A phenylalanine in a surface loop is the most distinctive residue of this site on a DUF4326 domain-containing protein from Actinomycetes. All structures and binding outcomes described here are computed, and none has been measured.

Target sequence: MPERIQRKRTAGWRKPEGAIYVGRPTKWGSPFVVGALADRRYMGLVEQIVIEDRAHSVRLYRDWLANPATCFMTGFYAIHPRLLDLSELAGHDLACWCPLDQPCHADVLLEIANA

Starting minibinder, 64 residues: QTILEKQFDFYMLVKKKGSKKEARRIANELEAEAEKKKKSDGELYNFYKHWISEARIRIENILQ

Modelled complex:
């Protein structure tokens, strides 16, 4: 089964063959940065929220992918989900900087791409 | 994917603190691409109009 892999900064670390890096600045990167503000659209209004922690960031990413009409803006990082083809990730391990014992947007990508 | 490519170019330009002139050019090109979607995909159009508006503010406040 495809898994999340932690990318390391240590000398000699190499991304395993066939794995896809899904962090920034790739199109797979999450726009929901912990500590930043995000704009949430609700009934034609924009509401600013603070992204509190990794779990919160991941929940926002999941909700956004599921319902892109609720477009969240966190500065200039956001890419509309309809421009992403998540089938490209199916069957691939996904690499990101996040520790494996912490929530990561790559977990959402794994779940959706392999569903 | 032209919109994605130009967004990525914009991100890299801001990261390396490139010129306002080049950033404005990219924003103008993105706006032209978004306008092509106005009739066929109003949601995508509105998303990118908002994104470009925020990007123009960032250009004026961050770049030289």
């Amino acid at each position: 089964m495809p898994e999340r892999i932690q990318r390391k900064r240590t000398a000699g670390w190499r991304k395993p063959e066939g794995a896809i890096y899904v962090g920034r600045p790739t199109k797979w990167g999450s726009p929901f940065v912990v500590g930043a503000l995000a704009d949430r659209r609700y009934m034609g209004l924009v509401e600013q929220i603070v992204i509190e922690d990794r779990a919160h960031s991941v929940r926002l990413y999941r909700d956004w992918l599921a319902n892109p009409a609720t477009c969240f803006m966190t500065g200039f990082y956001a890419i509309h989900p309809r421009l992403l083809d998540l089938s490209e990730l199916a069957g691939h391990d996904l690499a990101c900087w996040c520790p494996l014992d912490q929530p990561c947007h790559a977990d959402v990508l794994l779940e959706i791409a392999n569903a | 994917q032209t919109i994605l490519e130009k967004q990525f170019d914009f991100y890299m330009l801001v990261k390396k603190k490139g010129s306002k002139k080049e950033a404005r050019r990219i924003a103008n090109e993105l706006e032209a691409e978004a306008e092509k979607k106005k009739k066929s995909d109003g949601e995508l159009y509105n998303f990118y109009k908002h994104w470009i508006s925020e990007a123009r503010i960032r250009i004026e406040n961050i770049l030289q």

That phenylalanine, target Phe76, is surrounded by side chains from the binder's first and third helices. The site continues along the target loop through His80 to helical Arg82 and Leu83, and includes a second loop around Pro25. Each trial makes substitutions in the best binder so far, the incumbent, and is compared with it.

## Trial 1: E43D

E43D, in helix 3, weakens predicted binding. Binder Glu43 forms a salt bridge with target Arg82 and a hydrogen bond to the Ala69 backbone. The variant cannot be placed reliably, but aspartate keeps the charge, so its shorter reach is a plausible cause.

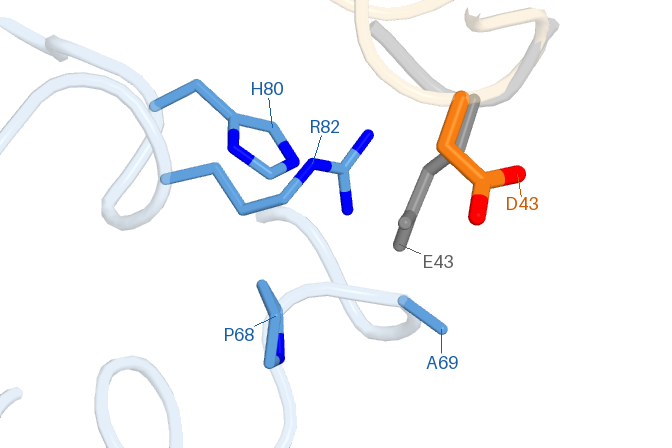
E43D overlaid on the incumbent's pose, with the old side chain gray, the new one orange, and target Pro68, Ala69, His80 and Arg82 blue. Only one of the repeated predictions is pictured each time, with dashes for its possible hydrogen bonds; the text goes by what most predictions agree on, which may be fewer bonds.

## Trial 2: F10L and W51F

With F10L and W51F, the design is expected to be a weaker binder. Both original side chains rest against target Phe76, and binder Trp51 also hydrogen-bonds to its backbone. Phenylalanine lacks the indole NH donor, although the variant's uncertain pose and the paired substitutions leave the cause open.

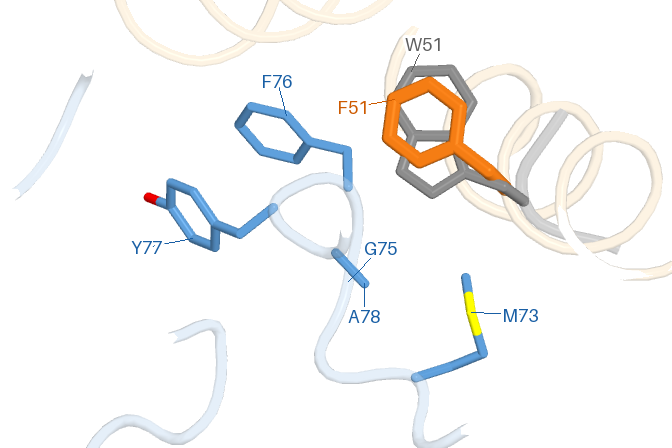
W51F overlaid on the incumbent's pose, near target Met73, Phe76 and Ala78.

## Trial 3: F47H and W51F

The predicted effect of F47H with W51F is negative. Binder Phe47 lies across target Cys71, Met73, Ala78, Ile79 and His80. No dependable pose emerges for the variant. Histidine may be too polar for this largely nonpolar patch, and position 51 again loses its donor.

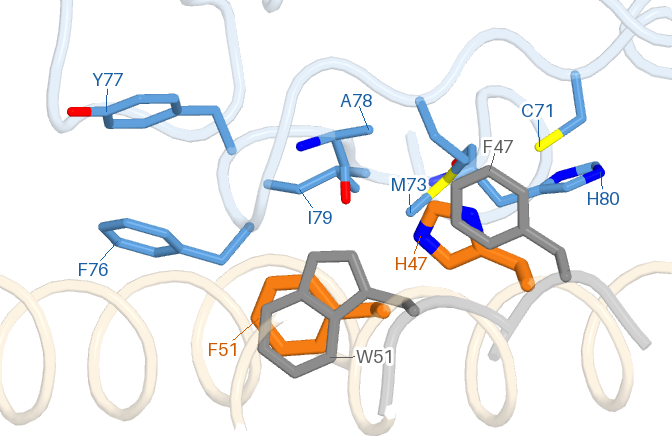
F47H and W51F overlaid on the incumbent's pose, near target Met73, Phe76, Ala78 and His80.

## Trial 4: F8V and D41I

Predicted binding is weaker with F8V and D41I. Binder Phe8 touches target Pro25, while Asp41, in a binder loop, pairs with target Arg82. The variant's contacts are unresolved, but isoleucine cannot form that salt bridge, and valine offers less surface than phenylalanine. Either loss could matter.

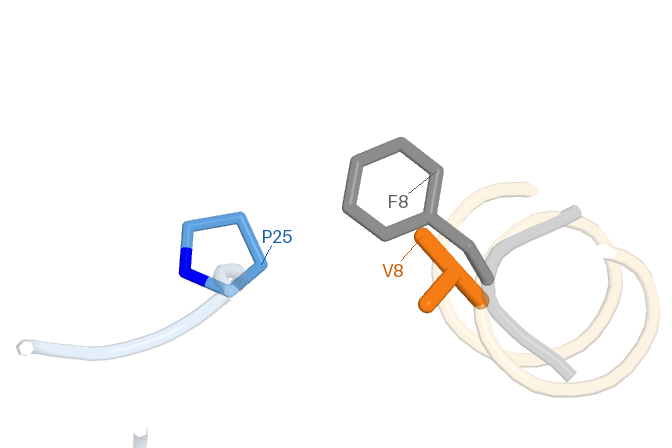
F8V overlaid on the incumbent's pose, beside target Pro25.

## Trial 5: R58Y

R58Y leaves predicted binding about the same and is not kept. Tyrosine leans on target Phe76 from helix 3, as arginine does. Binder Glu54 and Ala55 gain contacts with target Gly75 and Phe76, respectively, without evident benefit. A positive charge appears unnecessary here.

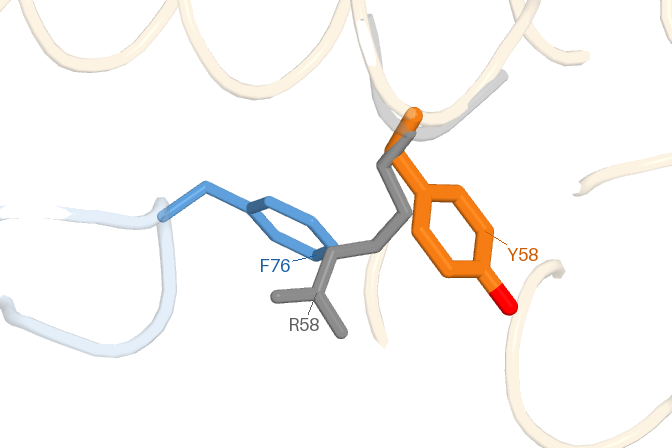
R58Y beside target Phe76, with the old binder overlaid on the new pose.

## Trial 6: F10Y

The predicted effect of F10Y is neutral, so the incumbent stands. Binder Tyr10 does not hold the contact that Phe10 makes with target Phe76, and binder Trp51 also stops packing there. Position 10 may therefore contribute little, with other side chains still covering the target ring.

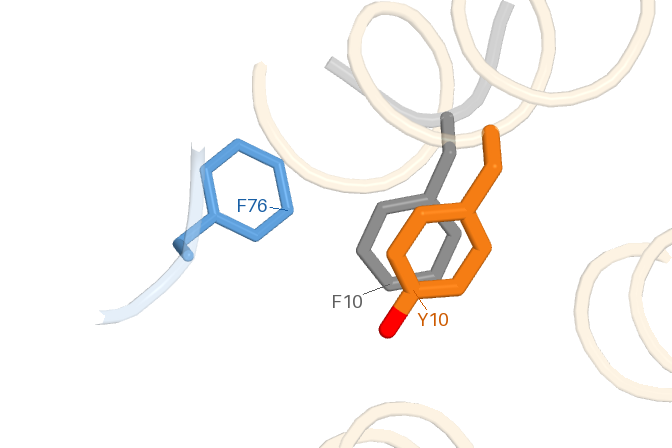
F10Y beside target Phe76.

## Trial 7: F8I

F8I strengthens predicted binding, and the variant becomes the incumbent. This helix 1 position exchanges its contact with target Pro25 for one with Lys27. A compact, branched side chain may fit this loop better than a ring, using the hydrocarbon stem of the lysine as a packing surface.

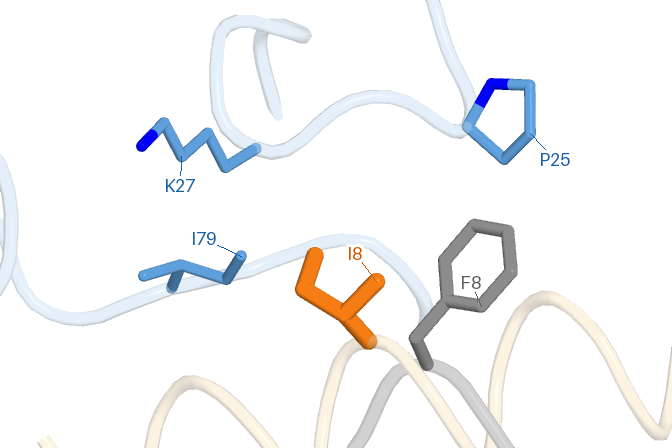
F8I with target Pro25, Lys27 and Ile79.

## Trial 8: F10L and Y48L

Combining F10L with Y48L gives weaker predicted binding. Binder Tyr48 hydrogen-bonds to the backbone of target His80 and lies against His80 and Leu83, whereas its replacement finds no lasting partner. Binder Leu10 only grazes target Phe76, and binder Ile3 loses target Leu83. Reduced packing around Leu83 is a possible cause, though neither substitution is isolated.

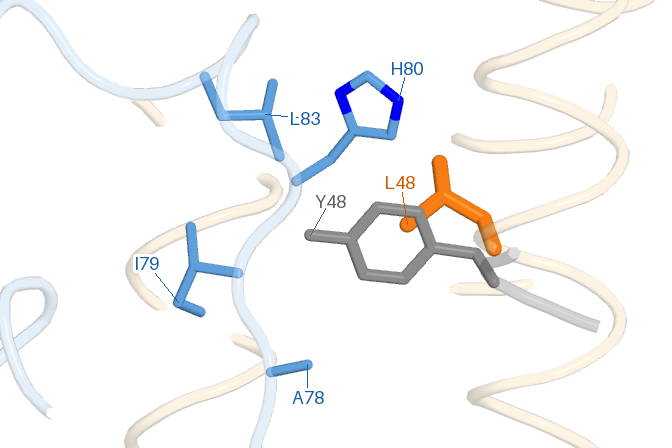
Y48L with target Ala78, Ile79, His80 and Leu83.

## Trial 9: L4P and F10L

With L4P and F10L, the design is expected to be a much stronger binder, and both are carried forward. Binder Pro4 meets target Lys27, Ile79 and Leu83, just as leucine does in the incumbent, while binder Leu10 scarcely reaches target Phe76.

The gains lie elsewhere: binder Ile8 adds target Pro25 and Tyr77, and binder Ala55 adds target Phe76. Proline is often tolerated in a helix's first turn, and its compact ring may let helix 1 settle closer. The earlier pairs containing F10L point toward proline as the cause, but do not establish it.

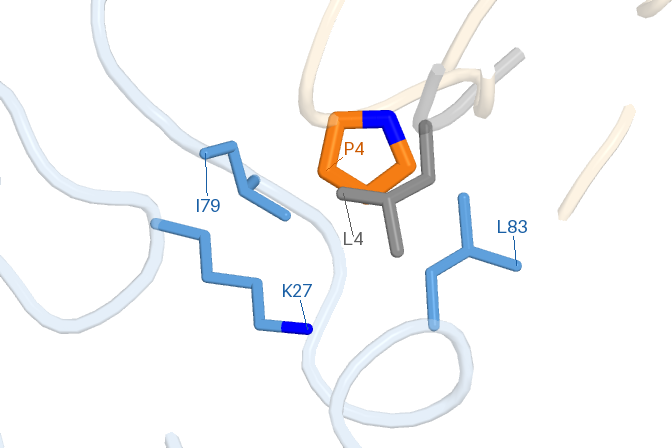
L4P with target Lys27, Ile79 and Leu83.

## Trial 10: E43R and F47Y

E43R with F47Y has a negative predicted effect. Binder Glu43 bonds with target His80 and Arg82, whereas arginine only brushes target Ala69 and may be repelled by Arg82. Binder Tyr47 gains hydrogen bonds to the backbone of target Ala78 and His80, but binder Gln7 and Tyr48 lose theirs to the same residues. The new hydroxyl thus seems to replace existing bonds.

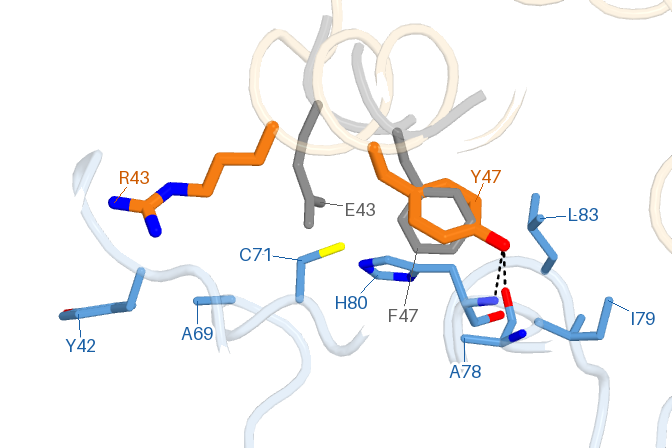
F47Y and E43R with target Ala69, Cys71, Ala78 and His80.

## Trial 11: Y11S and E54L

Predicted binding is far weaker after Y11S and E54L. Binder Tyr11 hydrogen-bonds to target Arg24 and covers Phe76 and Tyr77. In the variant the binder shifts: its Ser11 makes a backbone-to-backbone hydrogen bond with target Gly75, and its Pro4 leaves its former partners. Binder position 54 moves from the edge of target Phe76 to Thr74. Losing the tyrosine ring may unseat helix 1, although E54L could contribute.

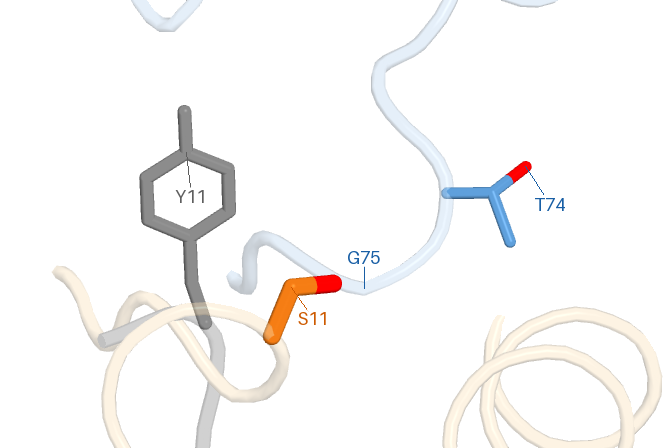
Y11S with target Thr74 and Gly75, the old binder overlaid on the new pose.

## Trial 12: D41E and E43Y

The variant carrying D41E and E43Y is expected to be a much weaker binder. Binder Asp41 and Glu43 both form salt bridges with target Arg82. The variant yields no trustworthy pose, but removing one charge and lengthening the other side chain plausibly disrupts this arrangement.

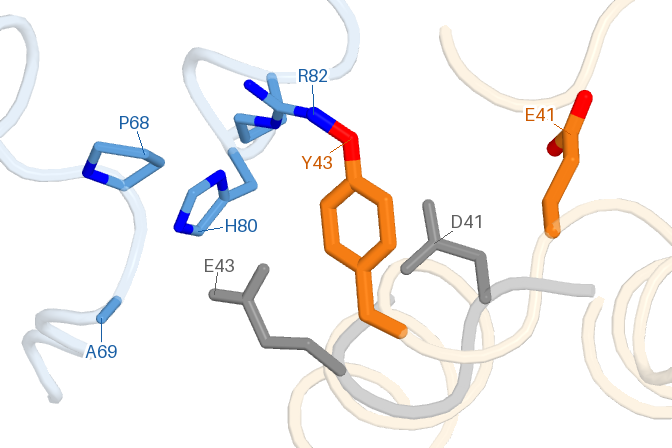
E43Y and D41E with target Pro68, Ala69, His80 and Arg82.

## Trial 13: I8K and R58L

The predicted effect of I8K with R58L is strongly negative. Binder Ile8 nestles among target Pro25, Thr26, Tyr77 and Ile79, while lysine merely skims Pro25. Binder Pro4 also loses target Lys27. Because binder Leu58 retains the contact with target Phe76, the likelier cause is a positive charge in a mostly nonpolar patch beside Lys27.

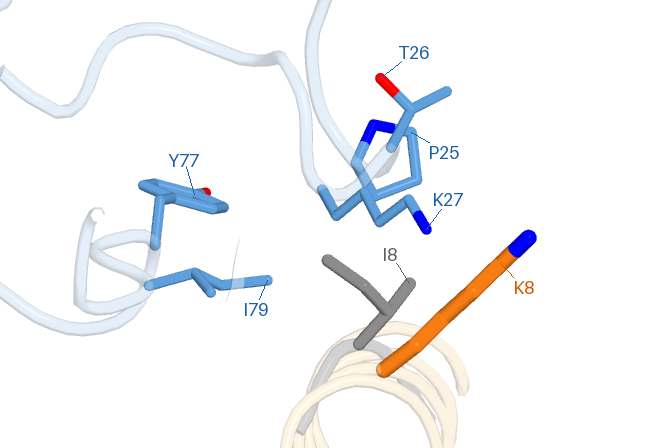
I8K with target Pro25, Thr26, Lys27, Tyr77 and Ile79.

## Trial 14: Q7Y

Q7Y makes predicted binding weaker. Binder Gln7 hydrogen-bonds to the backbone of target Ala78 and touches Ile79, whereas tyrosine lies against target Leu83. Binder Ile3, Pro4 and Ile8 each lose packing, and binder Lys15 approaches the like-charged target Arg24. Despite some new contacts, the bulky ring appears to disturb the seating of helix 1.

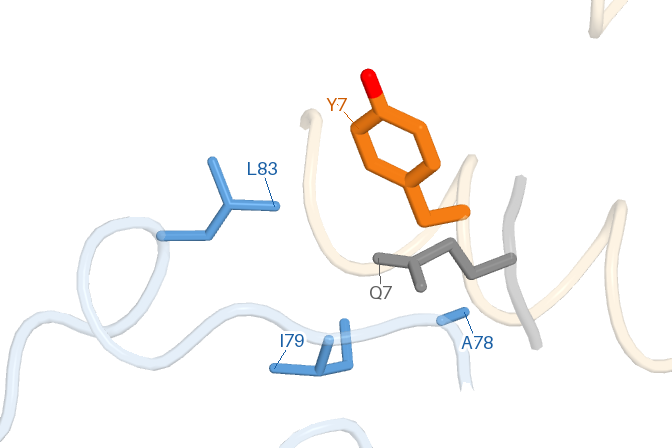
Q7Y with target Ala78, Ile79 and Leu83.

## Trial 15: I3V and Y48L

Predicted binding is stronger with I3V and Y48L, and both enter the incumbent. Binder Val3 preserves the contact with target Leu83. Binder Leu48 gives up the hydrogen bond to target His80 and hardly reaches Leu83. These contacts do not explain the gain. Since Y48L also appears in trial 8, its effect may depend on the accompanying residues, or I3V may outweigh a cost.

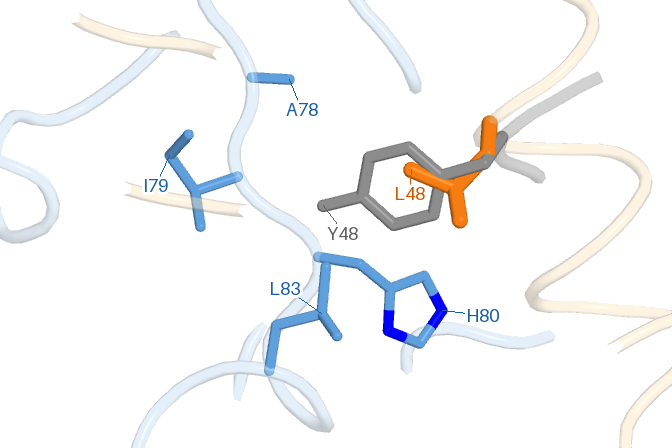
Y48L beside target Ala78, Ile79, His80 and Leu83.

## Trial 16: Q7F and F47Y

Q7F with F47Y greatly weakens predicted binding. Binder Phe7 cannot reproduce glutamine's hydrogen bond and makes only glancing contact with target Ala78 and Ile79. Binder position 47 keeps target His80 but trades Trp64 and Ala78 for Ile79. Binder Trp51 gains target Met73 while losing its bond to the Phe76 backbone. The lost hydrogen bonds to the target loop may account for the decline.

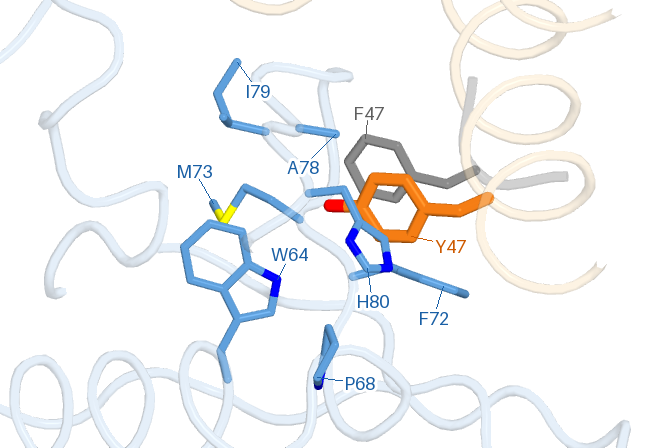
F47Y with target Trp64, Met73, Ala78, Ile79 and His80.

## Trial 17: A55L

With A55L, predicted binding is essentially unchanged, and alanine is retained. Either side chain reaches target Phe76 from helix 3, but with leucine present, binder Val14 loses its own contact there. The added bulk may simply exchange one contact for another.

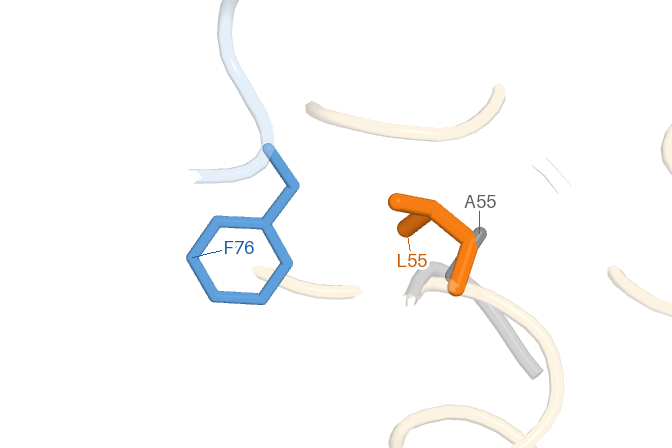
A55L beside target Phe76.

## Trial 18: I8L

I8L has little predicted effect and is not adopted. Leucine keeps the contacts with target Thr26, Lys27 and Tyr77 but not Pro25, and binder Pro4 loses target Lys27. The patch seems to accept either aliphatic side chain of this size.

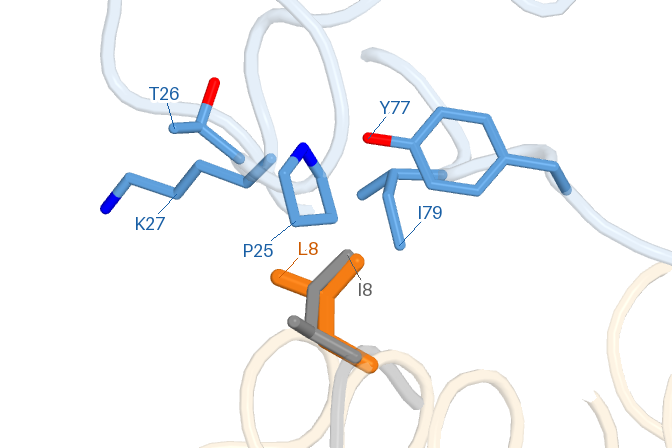
I8L with target Pro25, Thr26, Lys27, Tyr77 and Ile79.

## Trial 19: F47I and W51M

F47I and W51M together are expected to give a weaker binder. Binder Ile47 retains target His80 but loses Trp64 and Ala78. Binder Met51 still touches target Phe76 without bonding to its backbone, a role that binder Gln7 picks up. The smaller side chains probably cover the loop less well than the rings, though their effects cannot be separated.

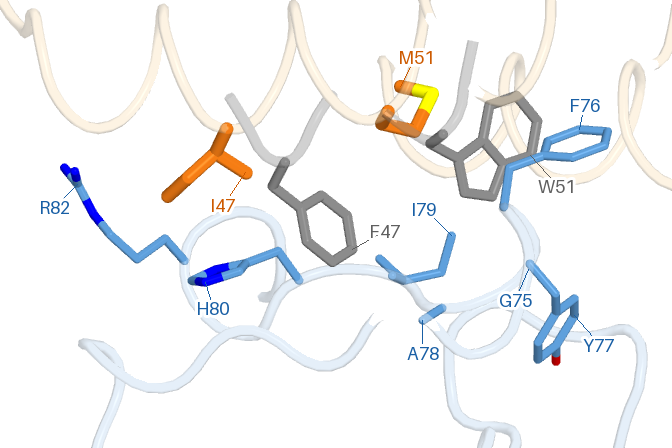
F47I and W51M with target Phe76, Ala78, Ile79 and His80.

## The final design and what the target favors

The best design is the variant from trial 15. It carries I3V, L4P, F8I, F10L and Y48L, its modelled interface is confident, and its predicted binding is far stronger than that of the starting design.

Final sequence: QTVPEKQIDLYMLVKKKGSKKEARRIANELEAEAEKKKKSDGELYNFLKHWISEARIRIENILQ

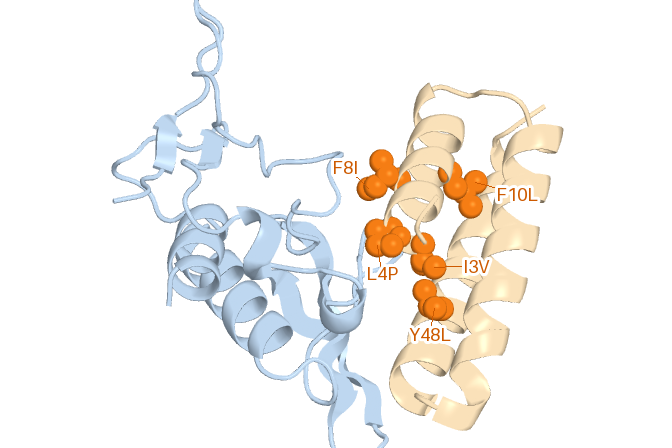
The final complex, with the target pale blue, the binder pale orange, and side chains that differ from the start as orange spheres.

On binder helix 1, the predictions favor compact nonpolar side chains: isoleucine or leucine at position 8 against the target's Pro25 to Lys27 loop, and Val3 and Pro4 near target Leu83, although these last two are each tested only in a pair. They also favor keeping binder Gln7 for its bond to the target Ala78 backbone, and binder Tyr11 over target Phe76 and Tyr77.

In and just before helix 3, the predictions favor binder Asp41 and Glu43 facing target Arg82, with glutamate's full length at 43. Binder Phe47 supplies a ring against target Trp64, Ala78 and His80, and binder Trp51 supplies both packing and a hydrogen bond at target Phe76. Support for positions 11, 41, 47 and 51 comes from paired substitutions only. Binder positions 10, 55 and 58 appear tolerant, and tyrosine at 48 is dispensable in the final context.

The predictions argue against lysine at binder position 8, an aromatic ring at 7, shortening or removing the acids that face target Arg82, and replacing the aromatic residues at binder positions 11, 47 and 51.